The binder covers a patch of Cytochrome C from Gammaproteobacteria where helices present mostly hydrophobic side chains, bordered by charged residues and by loops bearing tyrosines and phenylalanines.

Target sequence: MVRHILVITLTCLLMIGQPAAEQGINQAMRQIEEAIHLTPDIYNGREVYRICAVCHMPEGWGTEDGYYPQIAGQHSTVIIKQLADILARNRDTPTMFPFTILENLQPQEFADVAAYLAGQPMTRDNGLGPGTDLEHGKRLYEENCIDCHGKNGEGTKKDYMPLIQGQHYNYLVRQFEWIRTGKRRNADEKMVEQIQGFTDRNISAIMDYTSRLKPPSGRLAAPGWQNPDFPNFFRGESPK

The starting minibinder, 65 residues long, meets this surface mainly with its strands: MFEIEELKNPGHFRARANKGKPDVEYLEVKINPDPDDPDDPDDPGYRHVVKIKYKDGSTEKYKER

Predicted structure:
């Protein structure tokens, strides 16, 4: 009697397989692991970035309205992870996904474009929040964000924590909402758990404070600077 | 890599794949700053539209508000 119960229990445990949802996570992890060990080719990174610039702009600054994020100066590991997650469909970005197919991006291209972008100077003029609840936002940031994103939103390359200093307010709010609601599926589980109880006021306040965190002065572009890698590139805005 | 052509105005592009691409003929990007503008009948309510044209003549369209 006891032996049959033990055999049944062990057999049930051994029958636990990996869910199909883990296939995309495993694909992305393999691509990330390969890319982080490759030697970047910055020249090829610039060439890969050419198509990205139609939306993120030649400078990598995106748009002040936050529809396209700033990716200039972002940690290369974070860029690699987001591209791998987009290609593996772990992050639902309908309008970026086709570019990963069109470019036929491989881990070398992830490494190259990520290194190129990580070295780009950041805008002085990111989109800001309303400025009306900053004391509340500062307190929330200090209580919930510092341990991972740092006192000034600098993130960490080593731990894949996004640099969020100098990011557009509306992008920050949109991503926070998508992480909280599970719409952005590649979010860190610890972050998802930590932000579940945030109200709309809390989100607005903390992202408003965050949008005002400035990069170090040495990382900022000079006023009026344009990326010399794309001297004749069309700096399109959306059609009127 | 790609050959990028601006088709009409800023925010409307066509990118043609070069060597080593998959079965893609081109990708077309349209960015609509006012998606509720009645003058855009093709993709009402969408700010960002990406179309892939495949060499077999089929298409896929990706839209985002």
């Amino acid at each position: 009697m006891v032996r049959h119960i033990l055999v049944i229990t062990l057999t049930c445990l051994l029958m636990i397989g990996q869910p199909a949802a883990e296939q995309g996570i495993n694909q992305a992890m393999r691509q990330i692991e390969e890319a982080i060990h490759l030697t970047p080719d910055i020249y090829n990174g610039r060439e890969v970035y050419r198509i990205c610039a139609v939306c993120h702009m030649p400078e990598g600054w995106g748009t002040e309205d936050g529809y396209y994020p700033q990716i200039a100066g972002q940690h290369s590991t974070v860029i690699i992870k987001q591209l791998a997650d987009i290609l593996a469909r772990n992050r639902d970005t309908p309008t970026m996904f086709p570019f990963t197919i069109l470019e036929n991006l491989q881990p070398q291209e992830f490494a190259d474009v990520a290194a190129y972008l990580a070295g780009q100077p950041m805008t002085r003029d990111n989109g800001l929040g309303p400025g009306t609840d900053l004391e509340h936002g500062k307190r929330l940031y200090e209580e919930n964000c510092i341990d991972c994103h740092g006192k000034n939103g600098e993130g960490t390359k080593k731990d894949y924590m996004p640099l969020i200093q100098g990011q557009h307010y509306n992008y920050l709010v949109r991503q926070f909402e998508w992480i909280r609601t599970g719409k952005r599926r590649n979010a860190d589980e610890k972050m998802v758990e930590q932000i579940q109880g945030f109200t709309d006021r809390n989100i607005s306040a903390i992202m408003d404070y965050t949008s005002r965190l400035k990069p170090p002065s040495g990382r900022l572009a000079a006023p009026g600077w344009q990326n010399p890698d794309f001297p004749n590139f069309f700096r399109g805005e959306s059609p009127k | 890599m790609f050959e990028i052509e601006e088709l009409k105005n800023p925010g409307h592009f066509r990118a043609r794949a070069n060597k080593g691409k998959p079965d893609v003929e081109y990708l077309e990007v349209k960015i609509n700053p006012d998606p509720d503008d009645p003058d855009d009948p093709d993709d009402p309510g969408y700010r960002h539209v990406v179309k892939i044209k495949y060499k077999d003549g089929s298409t896929e369209k990706y839209k985002e508000r």

However plausible they seem, all structures and binding effects here are computed predictions, not measurements. Each round makes one edit to the incumbent, the best binder so far, and is judged against it.

Round 1. Binder P33, in a loop, rests against target P239 and K240. Does P33Q confer improved recognition of the target?

Prediction: No; recognition is essentially unaffected, and P33 stays. Glutamine only grazes target E237, suggesting that the proline's contacts contribute little.

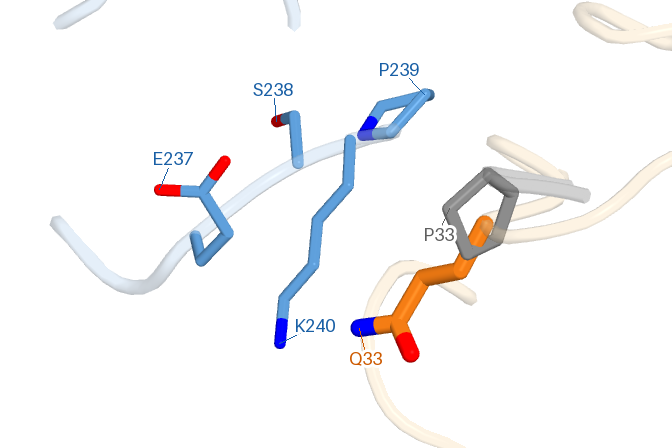
P33Q near target E237, P239 and K240, with the old side chain gray, the new one orange and target residues blue. Dashes in these pictures mark polar contacts in a single prediction; the text follows the consensus of the predictions, so the two can differ.

Round 2. Binder L27, on strand 3, touches target P98, F99 and L102. True or false: L27I would cost the binder some of its binding.

Prediction: False; binding is retained, though the edit is not kept. Isoleucine holds target F99 and L102 but gives up P98, and binder V24 leaves target L102. Either hydrophobic shape apparently serves.

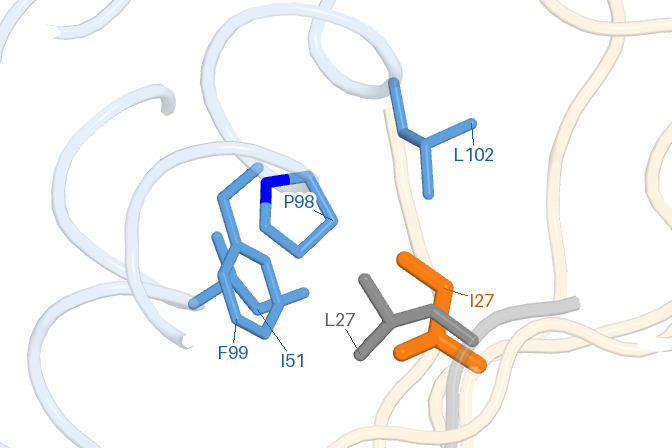
L27I with target I51, P98, F99 and L102.

Round 3. Binder loop residue P10 just brushes target E237 and P239. True or false: P10V makes the design a weaker binder.

Prediction: False; binding barely shifts, and P10 stays. Valine meets target M57, Y68, G236 and E237, and binder G11 forms a backbone hydrogen bond with target V54. Losses elsewhere, including binder E6 and F13 leaving target F234, may offset the gains.

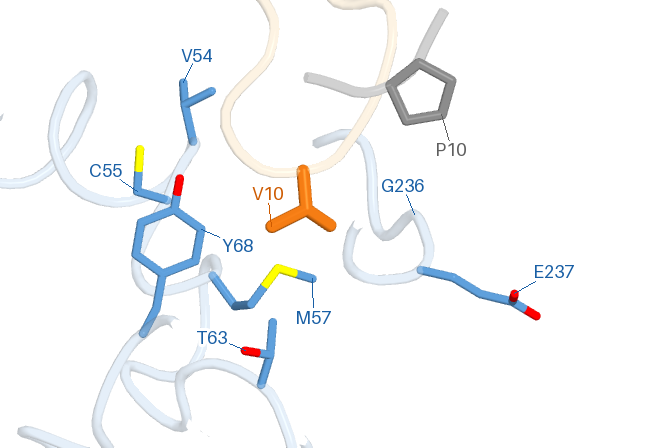
P10V near target M57, Y68, G236 and E237, with the old binder laid onto the new pose.

Round 4. Binder F2, on strand 1, lies against target I51, L102 and E103. Does F2T improve recognition of the target?

Prediction: Yes, recognition improves greatly, making this the incumbent. Threonine hydrogen-bonds to target E103 and makes a backbone hydrogen bond to target R50. A small polar residue plausibly suits these charged neighbours better than a ring. Wider shifts may also count: binder A17, K21 and I52 gain target L102, N104 and I101 respectively, while binder V24 and I31 lose contacts.

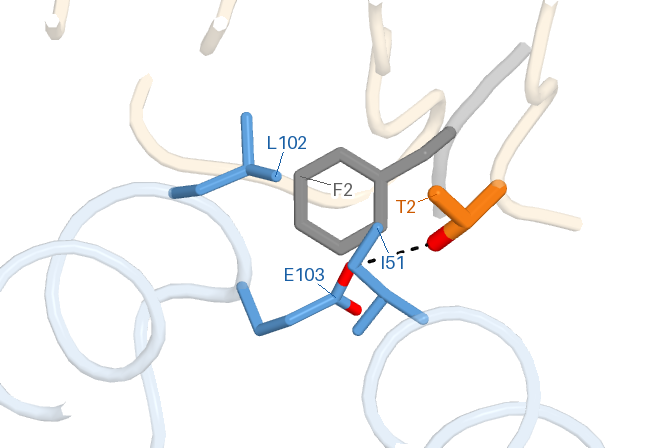
F2T with target I51, L102 and E103.

Round 5. Binder I4, on strand 1, contacts target R50, I51, V54 and F233. True or false: I4V would sacrifice some binding.

Prediction: False; binding holds about level, and I4 remains. The shorter valine misses target V54, and binder H48 loses its hydrogen bond to target T95. The remaining packing seems sufficient.

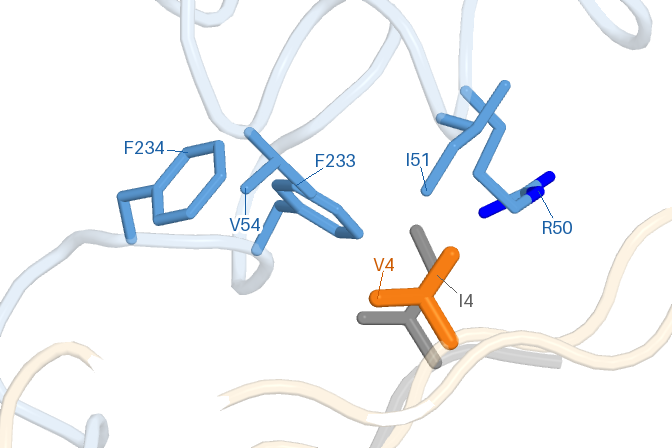
I4V among target R50, I51, V54, F233 and F234.

Round 6. Binder A17, on strand 2, sits against target L102. True or false: A17F makes the design a weaker binder.

Prediction: True, it becomes weaker, so A17 stays. Phenylalanine touches target L102 and E103, and other contacts form, but binder A15, K21 and L27 lose target I51, N104 and P98 respectively. The bulky ring may disturb how the sheet sits.

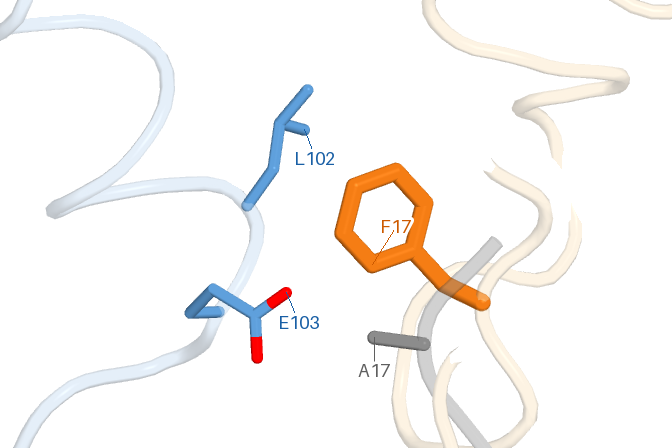
A17F beside target L102 and E103.

Round 7. Binder I52, on strand 4, touches target I101. Does I52M confer improved recognition?

Prediction: No; recognition is much the same, and the incumbent stands. Methionine reaches target P98 as well as I101, but the cost of ordering its flexible chain may cancel the benefit.

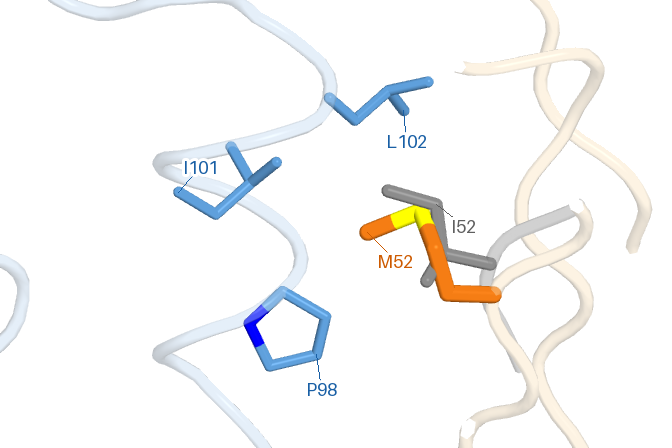
I52M with target P98, I101 and L102.

Round 8. Binder E64, on strand 5, lies against target P94 and T95, hydrogen-bonding to the latter. True or false: E64F would cost some binding.

Prediction: True, some binding is lost, and E64 stays. Phenylalanine touches the same residues but cannot supply that hydrogen bond. Binder H48 also loses its bond to target T95, and binder V50 its contact there, suggesting that glutamate helps organize this region.

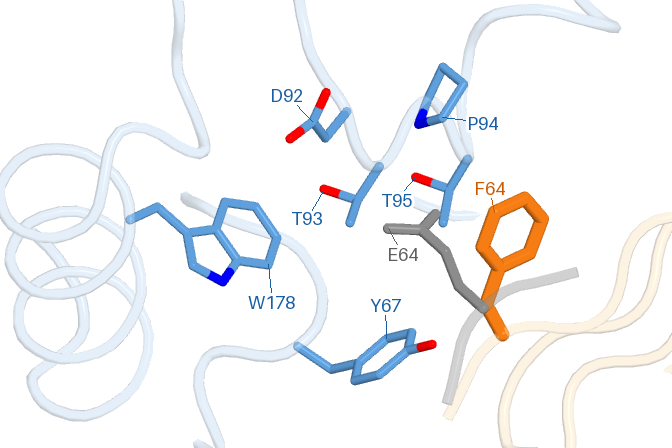
E64F near target Y67, P94, T95 and W178.

Round 9. Binder V29, on strand 3, rests on target F99. True or false: V29Q weakens the binder.

Prediction: True, it becomes far weaker, and V29 stays. The variant cannot be placed reliably on the target. A longer, polar side chain is probably costly to bury against this aromatic ring.

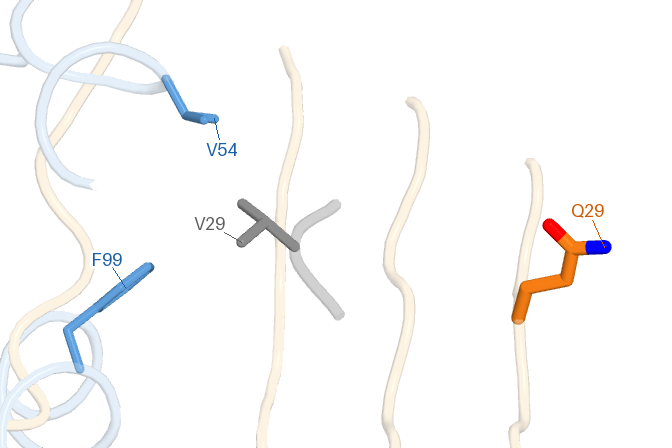
V29Q near target V54 and F99, with the variant laid onto the earlier design's pose.

Round 10. Binder K63, on strand 5, only skims target P94 and T95. Does K63Y improve recognition of the target?

Prediction: No, recognition worsens sharply, and the edit is dropped. No trustworthy bound arrangement emerges, and lysine's faint contacts do not explain so large a loss.

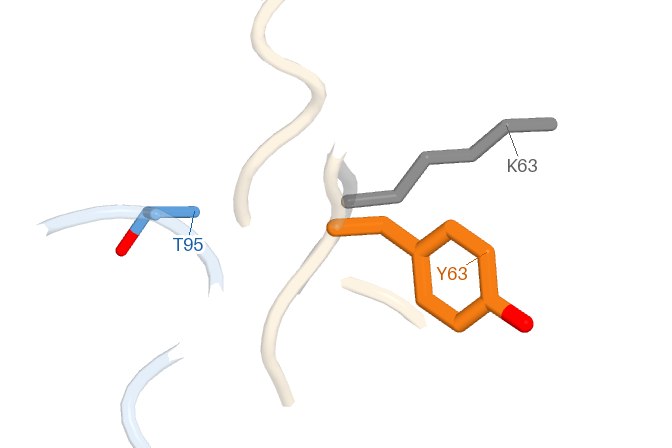
K63Y near target T95.

Round 11. Binder I52 still lies against target I101. True or false: I52L would cost the binder some of its binding.

Prediction: False; it gains binding, and L52 joins T2 in the incumbent. Leucine touches target P98 and I101. Methionine did too, so reach alone is not the explanation. Leucine's branched, less flexible shape may fit this hydrophobic spot better.

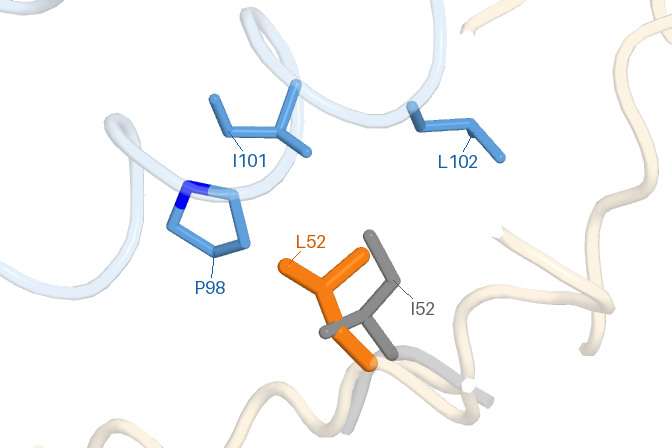
I52L with target P98, I101 and L102.

Round 12. Binder loop residue K21 touches target I101 and N104, and its backbone hydrogen-bonds to that of target L102. True or false: K21D makes a weaker binder.

Prediction: False; binding hardly moves, and the incumbent stands. Aspartate loses target N104 but keeps the rest, so a positive charge seems unnecessary here.

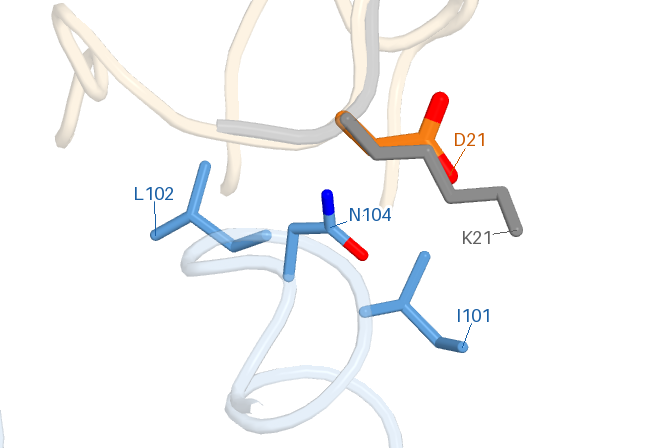
K21D with target I101, L102 and N104.

Round 13. Binder Y26, on strand 3, has only glancing contact with target L102. Does Y26M confer improved recognition?

Prediction: No, recognition becomes far worse, so Y26 stays. The variant's placement on the target is uncertain. Interface contacts offer no explanation, though the tyrosine might support the binder's own fold.

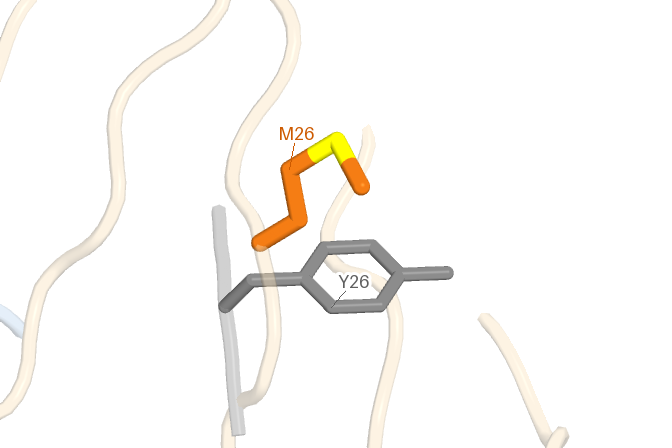
Y26M, with no target residue close enough to be drawn.

Round 14. Binder K21 still contacts target I101 and N104 and pairs backbones with target L102. True or false: K21N would forfeit some binding.

Prediction: False; binding improves, and N21 enters the incumbent. Asparagine keeps the backbone pairing and adds a hydrogen bond to the backbone of target I101, while binder I4 gains target F234. Its short amide may place a donor just where one fits, whereas aspartate has none and lysine's lies farther out.

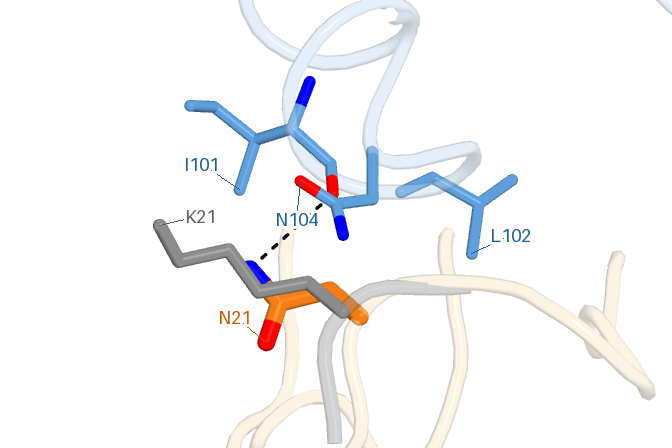
K21N with target I101, L102 and N104.

Round 15. Binder E6, on strand 1, leans on target F234. True or false: E6Y makes the design a weaker binder.

Prediction: False; binding scarcely changes, and E6 remains. Tyrosine keeps that contact. Binder P10 gains target F234 and G236 while binder I4 loses target R50, V54 and F233, perhaps an even trade.

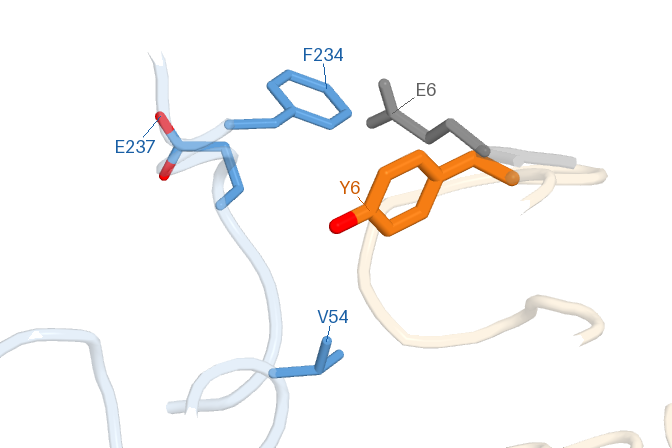
E6Y near target V54, F234 and E237.

Round 16. Binder K51, on strand 4, makes no lasting contact with the target. Does K51E improve recognition?

Prediction: No; recognition is about the same, and K51 stays. Glutamate does not engage the target consistently either, which probably explains why reversing the charge matters little.

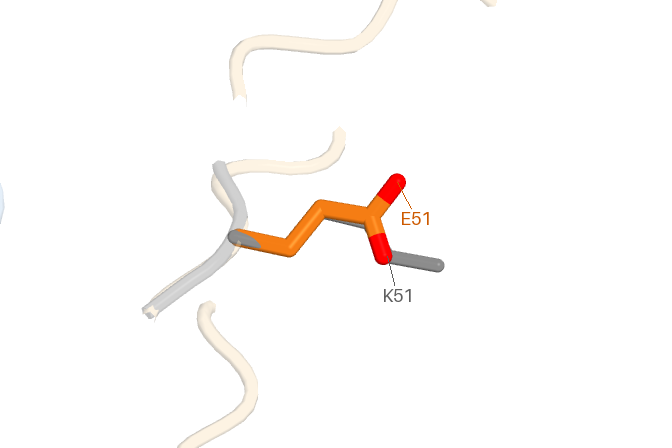
K51E, with no target residue near enough to be drawn.

Round 17. Binder H48, on strand 4, nestles against target Y67, Y68 and T95, hydrogen-bonding to Y68 and T95. True or false: H48Y would cost some binding.

Prediction: True, binding declines, and H48 stays. Tyrosine keeps the packing and reaches target P239, but the hydrogen bonds vanish. So do binder R47's salt bridge to target D65 and binder E64's backbone hydrogen bond to target Y67. The larger ring probably upsets this polar network.

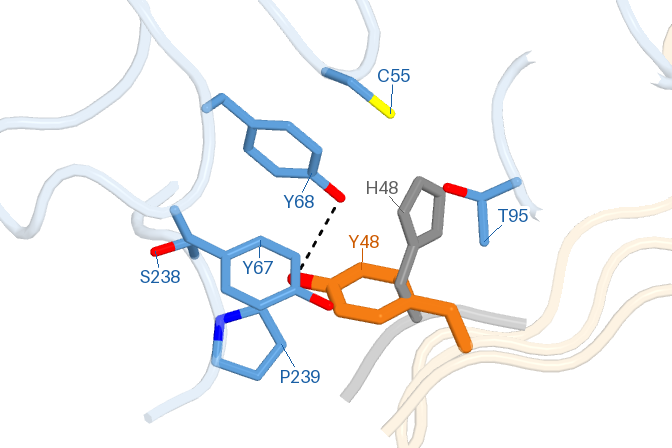
H48Y among target Y67, Y68, T95 and P239.

The best design overall carries F2T, K21N and I52L, and is predicted to bind far better than the start: MTEIEELKNPGHFRARANKGNPDVEYLEVKINPDPDDPDDPDDPGYRHVVKLKYKDGSTEKYKER

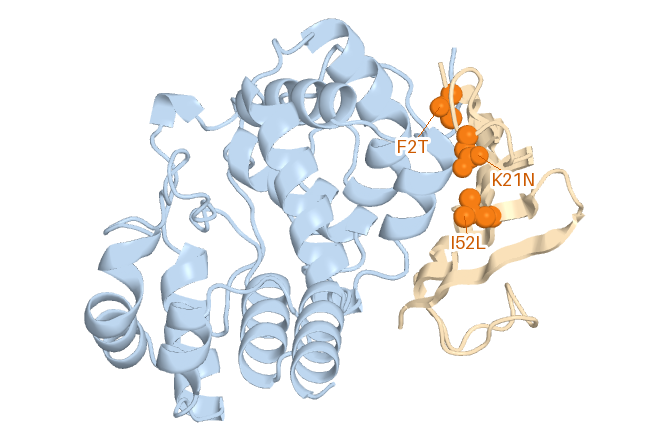
The final complex, with the target pale blue, the binder pale orange and the side chains changed by F2T, K21N and I52L as orange spheres.

What does this target want from a binder? The predictions favor a hydrophobic sheet face, with binder L27, V29, V50, L52 and Y62 over the target stretch from F97 to L102, and binder I4 and F13 against target V54 and F234. Binder positions 4 and 27 accept a similar aliphatic residue, while 52 does best with leucine among those tried.

Around that face, they favor well-placed polar groups: binder T2 at target R50 and E103, binder N21 at the backbone of target I101 and L102, and binder H48 and E64 around target Y67, Y68 and T95. They disfavor a bulky ring at binder position 17, glutamine at 29, and trading the hydrogen bonds at 48 or 64 for larger aromatics. They also favor keeping binder Y26 and K63, a reminder that a residue with little target contact is not necessarily free to change.